Biochemist: The target is a DUF4304 domain-containing protein from Pedobacter.

Target sequence: MSSRDIFLAACNQINDGLAEFGFKASQKGACLKKISADKDLTFEISFQSSTLNSNGYVKLLAHIQITSKRLKKWLKVQTNDVYSNDMIYANQLGYISPSQEWKSWNVFGISQEKTIAEVVNTLKAYAIPIFNLFEDINEAIQFLMTNGTKFNRYTAPSLTPLAFMLCMASKEQAQQFFDNYLMNAPGKKQLLNLYKELEAGKTVDLMHAEFVDAFAIKLAFMQGLKIKERP

Starting binder: MKIDEFVERMKKALGKDYSLEAFENEDTVFFYVMDKKSGAMVAFSAKKDKDVDERTIDIDDPFKIISLYVDQKLKDKVKKLQEKVLKES

Predicted complex (target, then binder):
């Protein structure tokens, strides 16, 4: 049995463990998708396999993603067709769970059944509640403007959903999300410096990322969000 | 160059203080570089059915692969090493 066969078998067992949640499998089980009731959002769980041959190892990574058709169209308009992206939020499973780190699972060998159960339970406990929050867009917007991406006690703050807030929420709600993020942001000084440079006339280049959140700052500037100089 | 060769050369160029892991889905290989000391990461990708060169590596898309795993100092280091590795092939 090849490493690929072992990996796909593990993916399908994880899929079986999540059967109650209404995902549809693709990529021979390596991708699980569910569409929101209003048909705009896609909730995705995707798996990746290590490419390294090693004795006793088939490493599996799990990623979650929430995407939107409306967001994709909105960003395409805002960037004059230069850039099109549909991502509201994404993360690797380890970063939204108690480990709070990059995490892969070995789905090979005698511990396979226990490891698959752990992945299923982690997805049920930490990924599914995030997807459920976004099933009601108005609830998601209220949550984000108040809590940012602190979906549970393990998730880190992220500016990734800013585009979603700008697209789907009121300007005031997007401003609140932005303000709350900046209050405690790692690298806050760098974010504020870029925004000041843009105010001073720096050309907006959406495809160049000076640092992690440069795109989000550029989008905030273009959309007229404000930055408080003294937090 | 072949993906396996690229990975081997990149691991050698990165040295002991960094890890490089490669993961794949149906059509794409994802490369994850981590600074072992700080935990900082960068990610990039290439298509499985193509040889790796400067045109086929996707590291600069802020919303596709690396938006979740970006440290700009590490990204600049990796980008410089990629150019050196691919130039030497």
């Amino acid at each position: 049995m090849s490493s690929r066969d072992i990996f796909l078998a593990a993916c399908n067992q994880i899929n079986d463990g999540l059967a109650e949640f209404g995902f549809k499998a693709s990529q021979k089980g390596a991708c699980l998708k569910k569409i929101s009731a209003d048909k705009d959002l896609t909730f995705e769980i995707s798996f990746q396999s290590s490419t390294l041959n090693s004795n006793g190892y088939v490493k599996l990574l799990a990623h979650i993603q929430i995407t939107s058709k409306r967001l994709k169209k909105w960003l395409k308009v805002q960037t004059n067709d230069v850039y099109s992206n549909d991502m509201i939020y994404a993360n690797q499973l380890g970063y939204i769970s108690p480990s709070q780190e990059w995490k892969s699972w070995n789905v090979f060998g005698i511990s396979q059944e226990k490891t698959i159960a752990e992945v299923v339970n982690t997805l049920k406990a930490y990924a599914i509640p995030i997807f459920n929050l976004f099933e009601d867009i108005n609830e998601a917007i209220q949550f984000l403007m108040t809590n940012g991406t602190k979906f549970n006690r393990y998730t880190a703050p992220s500016l990734t959903p800013l585009a979603f807030m700008l697209c789907m929420a009121s300007k005031e709600q997007a401003q609140q999300f932005f303000d709350n993020y900046l209050m405690n942001a790692p690298g806050k000084k760098q974010l504020l410096n870029l925004y000041k440079e843009l105010e001073a006339g720096k050309t907006v280049d959406l495809m160049h990322a000076e640092f992690v959140d440069a795109f989000a700052i550029k989008l905030a500037f273009m959309q007229g969000l404000k930055i408080k100089e003294r937090p | 160059m072949k993906i396996d060769e690229f990975v081997e050369r990149m691991k050698k160029a990165l040295g002991k203080d960094y890890s490089l892991e490669a993961f794949e889905n149906e059509d794409t290989v994802f490369f994850y570089v981590m600074d072992k000391k700080s935990g900082a990461m960068v990610a990039f990708s290439a298509k499985k059915d193509k040889d790796v060169d400067e045109r086929t590596i996707d590291i600069d898309d802020p919303f596709k692969i690396i938006s979740l795993y970006v440290d700009q100092k590490l990204k600049d280091k990796v980008k410089k090493l990629q150019e050196k590795v691919l130039k030497e092939s």

Structural biologist: Every structure and binding outcome here is computed, not measured.

Biochemist: Should A22S, Y32S and M41W be avoided in the binder?

Structural biologist: As a set, yes; predicted binding drops sharply, and no reliable complex emerges. In the parent, Y32 hydrogen-bonds to target Q48 and lies against L61 and W102, which serine is probably too short to reach. Tryptophan could also crowd W102, where M41 rests, while A22 holds target T51 through its backbone.

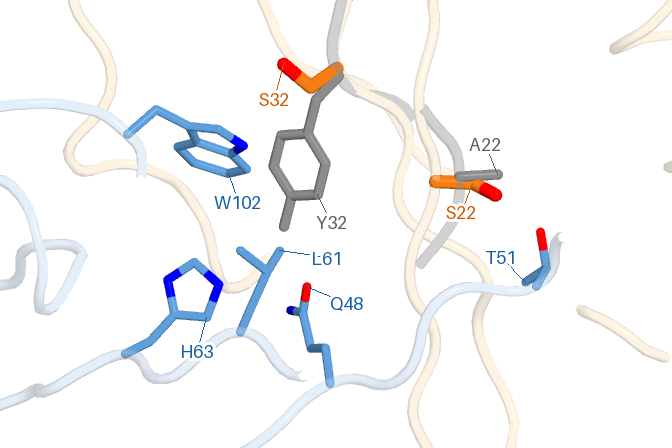
A22S and Y32S on the parent's pose near target Q48, T51 and W102, with old side chains gray, new ones orange and target residues blue. Dashes in these pictures mark polar contacts in a single prediction; the description keeps to bonds found in a majority of the models.

Biochemist: Would ordering D4E, A46K and S67A give me a better binder?

Structural biologist: Yes, a better one is predicted, and it becomes the parent. None of these positions had a steady contact. Now the longer E4 reaches target L52 and the less polar A67 sits against A90, while K46 still makes no lasting contact. Binder I3 and E24 gain contacts with target T51, though A22 loses a hydrogen bond there and Q72 leaves F211. The added packing may explain the gain.

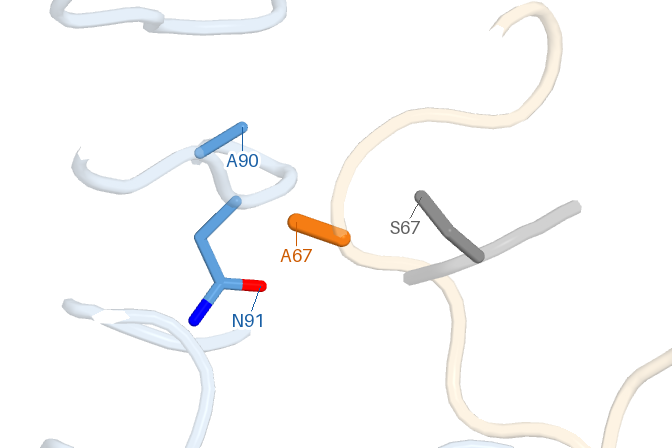
S67A by target A90 and N91, with the old binder laid onto the new pose.

Biochemist: Do E24R, Y32H and V70W do anything to binding?

Structural biologist: Yes, they weaken it greatly in the prediction, leaving no trustworthy pose. E24 pairs backbones with target S49 and hydrogen-bonds to T51; arginine reverses its charge. Histidine offers less ring surface to target L61 and W102, and tryptophan may be too big for V70's place against target V212.

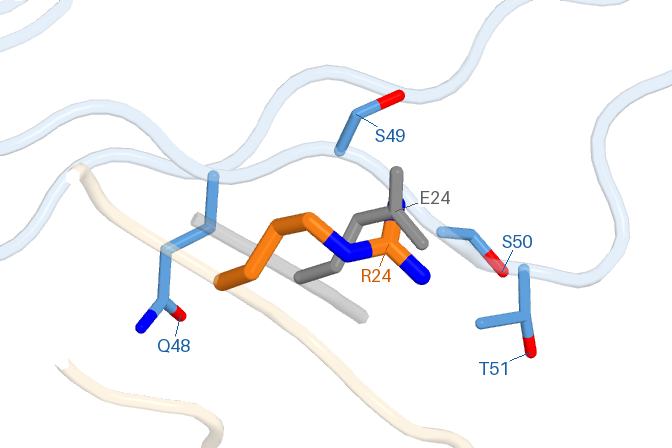
E24R beside target S49, S50 and T51.

Biochemist: Should I avoid V7T, F30L and A67L?

Structural biologist: Together, yes; modelled binding falls steeply and the docking is uncertain. V7 touches target L52, F30 covers Q48, and A67 meets A90. The substitutions add polarity, remove a flat ring and add bulk, respectively, and any could spoil the fit.

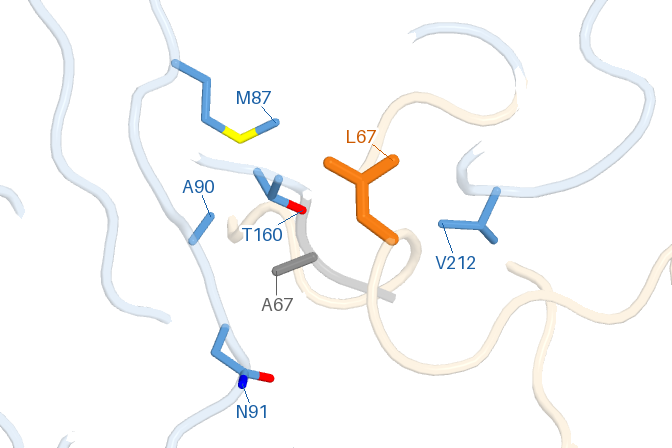
A67L on the parent's pose, near target A90, N91 and V212.

Biochemist: Would E4Y, E24D and Q72H be a better order than the parent?

Structural biologist: No, a far worse binder is expected, with no dependable placement. Aspartate keeps E24's charge but may fall short of target T51. The other substitutions put rings where flexible side chains meet the target, E4 at L52 and Q72 at E210.

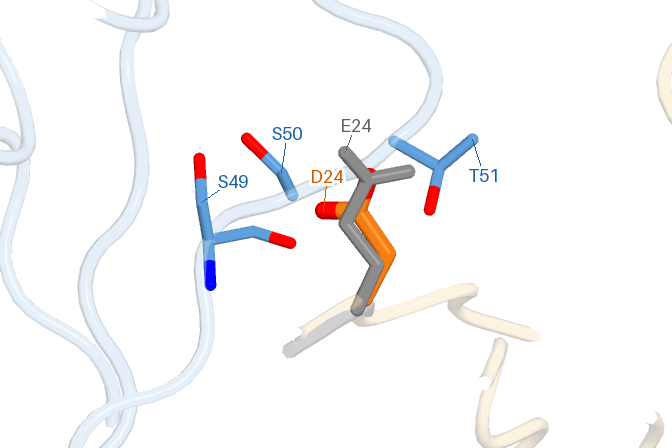
E24D on the parent's pose, beside target S49 and T51.

Biochemist: Does combining E24D with Y32P and Y69D affect binding?

Structural biologist: Yes, predicted binding is much weaker, and the complex is unresolved. Besides shortening E24, this removes two tyrosines, including Y69, which hydrogen-bonds to target N91 and leans on Y95. Proline lacks a backbone NH, so it could also disrupt the binder's second strand.

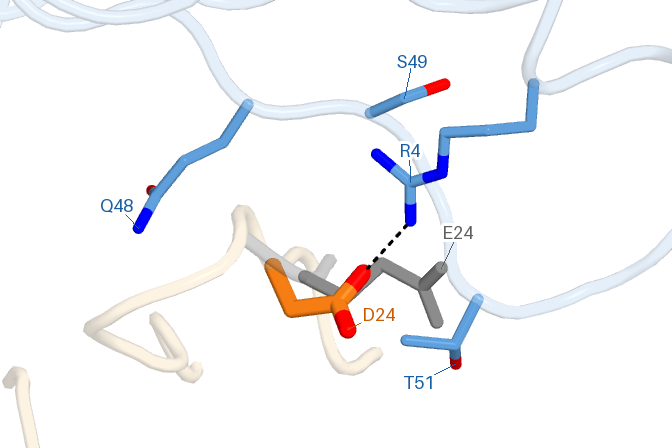
E24D near target Q48, S49 and T51.

Biochemist: Are A22Q, Y32R and M41V to be avoided?

Structural biologist: In combination, yes; computed binding plunges, without a credible pose. Arginine replaces Y32's ring with a charge beside hydrophobic target L61, and valine may not reach W102 as M41 does. Glutamine can in principle keep A22's backbone bond to target T51, so its role is unclear.

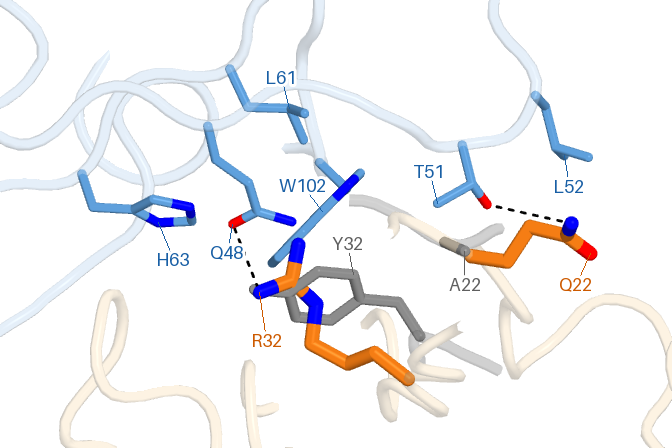
Y32R and A22Q near target Q48, T51, L61 and W102.

Biochemist: Would ordering E21H, F23K and F63M improve on what I have?

Structural biologist: No, the prediction is far worse and settles on no clear arrangement. Histidine gives up the charge behind E21's salt bridge to target K59. F23 spreads over target Q48 to S50, K59, L61 and S104, so lysine there removes a broad ring and may repel K59. F63's packing on target Y83 to N85 changes too.

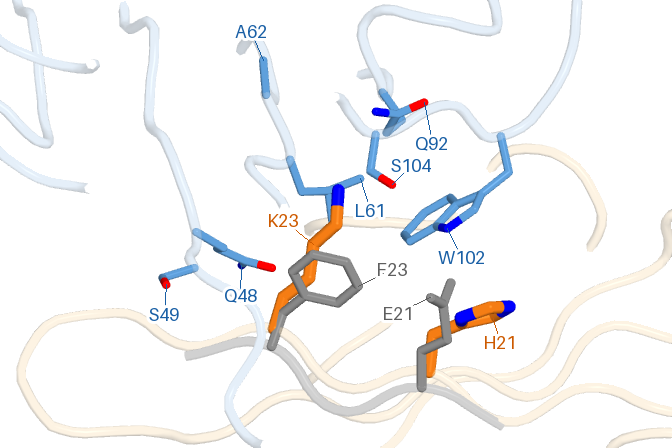
F23K and E21H on the parent's pose, near target Q48, S49 and L61.

Biochemist: Do A22R, F63M and L68I change binding at all?

Structural biologist: Yes, they weaken it heavily in the model, and the binder's position is uncertain. Arginine may crowd the backbone pairing with target T51, and isoleucine's branching could alter the loop where L68 meets target W102. Methionine again replaces the ring by target Y83, but the contacts don't identify a culprit.

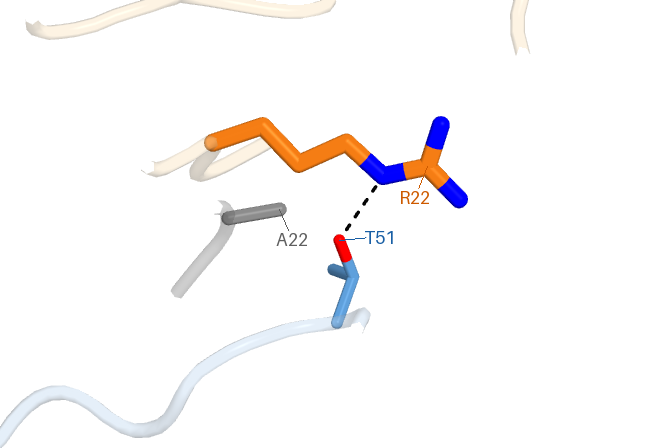
A22R next to target T51.

Biochemist: Should I steer clear of Y32R, F63L and Q72W?

Structural biologist: Of that trio, yes; expected binding drops a long way, with no convincing complex. Y32R again takes the ring from target L61 and W102, a plausible cause. However, F63 by target Y83 shrinks and Q72 by target E210 grows at the same time.

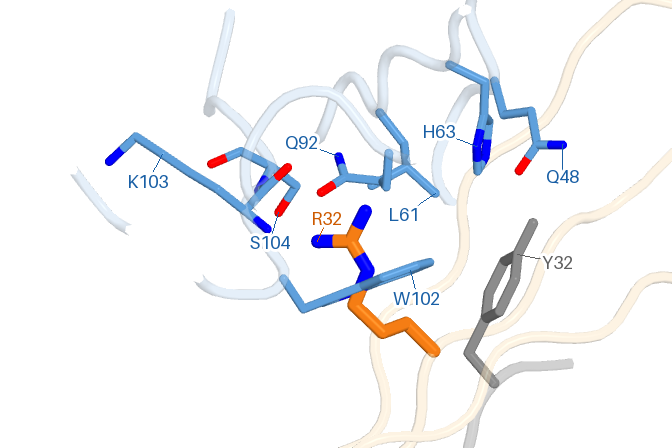
Y32R on the parent's pose, among target Q48, L61 and W102.

Biochemist: Would ordering I3V, F23Y and F63N get me a better binder?

Structural biologist: Yes, a far better one by prediction, and this is the new parent. Y23 keeps the ring's packing on target Q48 to S50, K59 and L61, and trades S104 for W102. N63 still meets target Y83 and N85, so that site apparently needs no ring. The shorter V3 lets go of target T51, as does E24's hydrogen bond, but A22 regains its bond there. Binder P62 picks up target M207, and L68 picks up N91. The interface may be seated better, though no substitution can take sole credit.

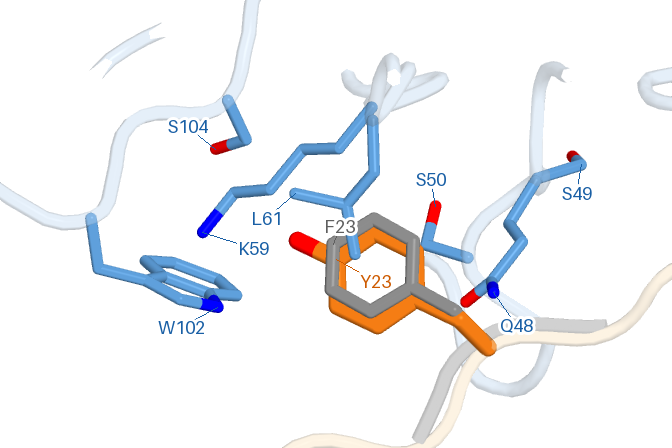
F23Y among target Q48, K59, L61 and W102.

Biochemist: Do Y23F, F30K and L68D make any difference to binding?

Structural biologist: Yes, they cut predicted binding drastically, and no firm pose remains. Charges replace F30 on target Q48 and L68 on A90 and N91, probably at a cost in packing. Earlier parents docked with F23, so the missing hydroxyl is unlikely to be the whole explanation.

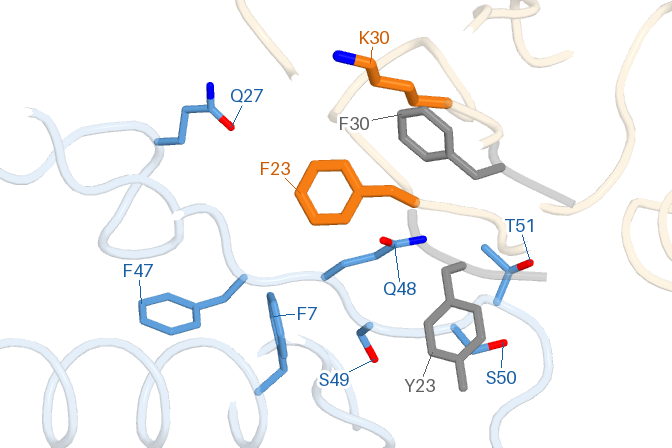
Y23F and F30K near target Q48, S49 and S50.

Biochemist: Should I65V, Y69F and V70A be avoided?

Structural biologist: Together, yes; modelled binding is far weaker, though the binder still docks. V65 loses I65's steady contact with target H63. F69 keeps target W102 and adds Y95, but lacks the hydroxyl that bonded to H63. A70 only grazes target V212, whereas valine engaged both F211 and V212. Binder Y32 gains a bond to H63, while Y23 loses W102. Trimming this loop seems to loosen its grip.

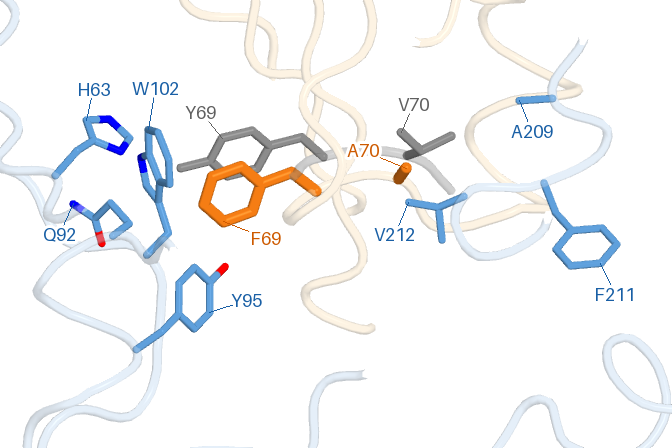
Y69F and V70A near target H63, W102, F211 and V212.

Biochemist: Would I get a better binder by ordering E21Y, N63K and Y69K?

Structural biologist: No, a much worse one is predicted, with its placement in doubt. Tyrosine cannot form E21's salt bridge to target K59, and lysine is a poor substitute for Y69's ring against target W102. N63K also puts a long, charged chain by target Y83 and N85.

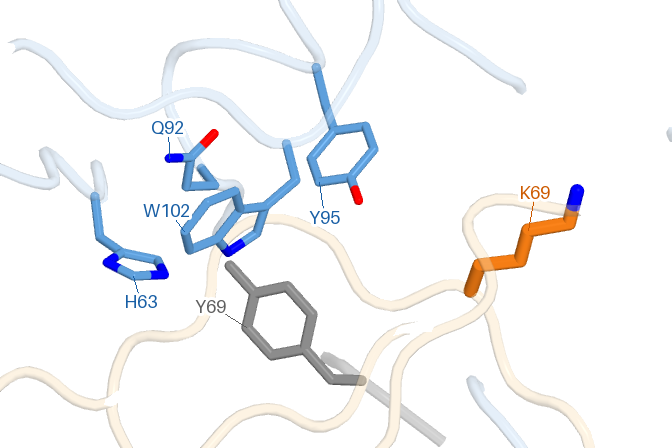
Y69K on the parent's pose, near target H63, Y95 and W102.

Biochemist: Do Y32E, A67L and Y69G do anything to binding?

Structural biologist: Yes, computed binding weakens severely, and no reliable pose appears. Both tyrosines lie on target W102, so this likely strips much of its cover, along with their hydrogen bonds to Q48 and H63. A67 only brushes target V212, so leucine's effect is hard to judge.

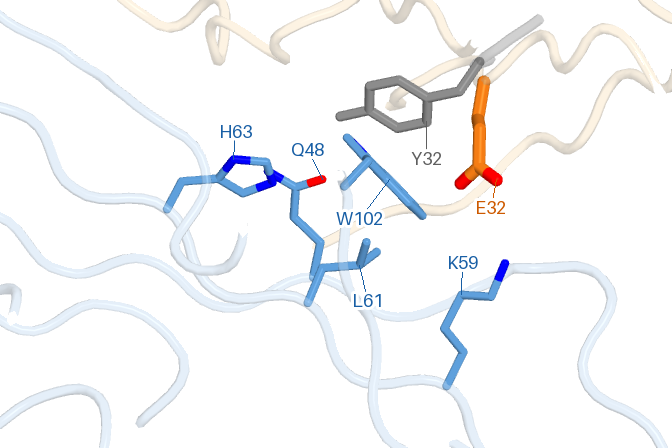
Y32E near target Q48, L61 and W102.

Biochemist: Should E21M, Y32F and V70A be avoided?

Structural biologist: As a group, yes; predicted binding falls sharply, with no well-defined complex. Methionine cannot pair with the charge of target K59, phenylalanine keeps the ring but cannot hydrogen-bond to Q48, and alanine offers less to F211 and V212. These modest losses may add up.

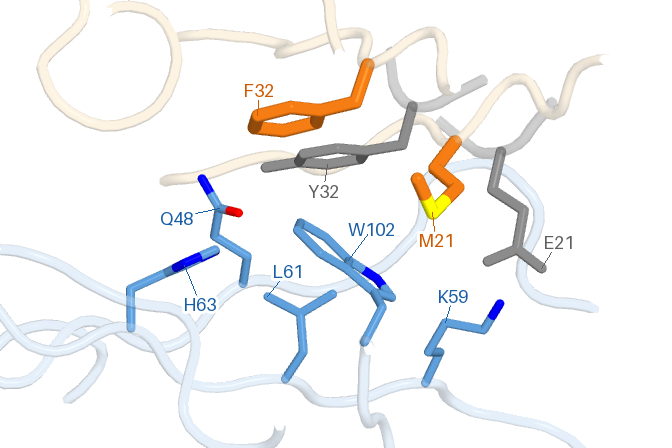
Y32F and E21M near target Q48, K59 and W102.

Biochemist: Which design comes out best overall?

Structural biologist: The one carrying I3V, D4E, F23Y, A46K, F63N and S67A. It is predicted to bind far better than the starting design, through a confidently modelled interface.

Final binder: MKVEEFVERMKKALGKDYSLEAYENEDTVFFYVMDKKSGAMVAFSKKKDKDVDERTIDIDDPNKIIALYVDQKLKDKVKKLQEKVLKES

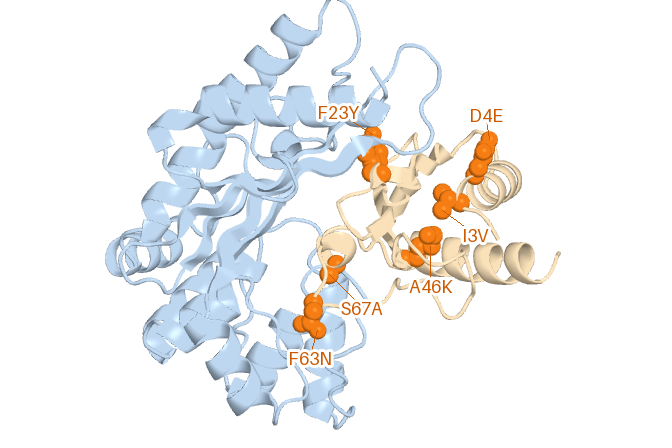
The final complex, with the target pale blue, the binder pale orange and side chains that differ from the start as orange spheres.

Biochemist: What does this target want from a binder?

Structural biologist: The predictions favor a strand whose A22 and E24 pair backbones with target T51 and S49, with an acidic E21 facing K59. Beside it, they favor the aromatic Y23, F30 and Y32 over target Q48, with both tyrosines also reaching L61 and W102, and flexible M34 and M41 against W102.

In the binder's loop, they favor a small, polar N63 by target Y83 and N85, Y69 bonding to H63, and hydrophobic I65, L68 and V70 against H63, A90 and the F211 and V212 pair, respectively. They disfavor replacing Y32, removing E21's charge, putting charges in place of packing residues and trimming the loop's hydrophobic side chains. Because substitutions always came in groups, each single-position preference remains an inference.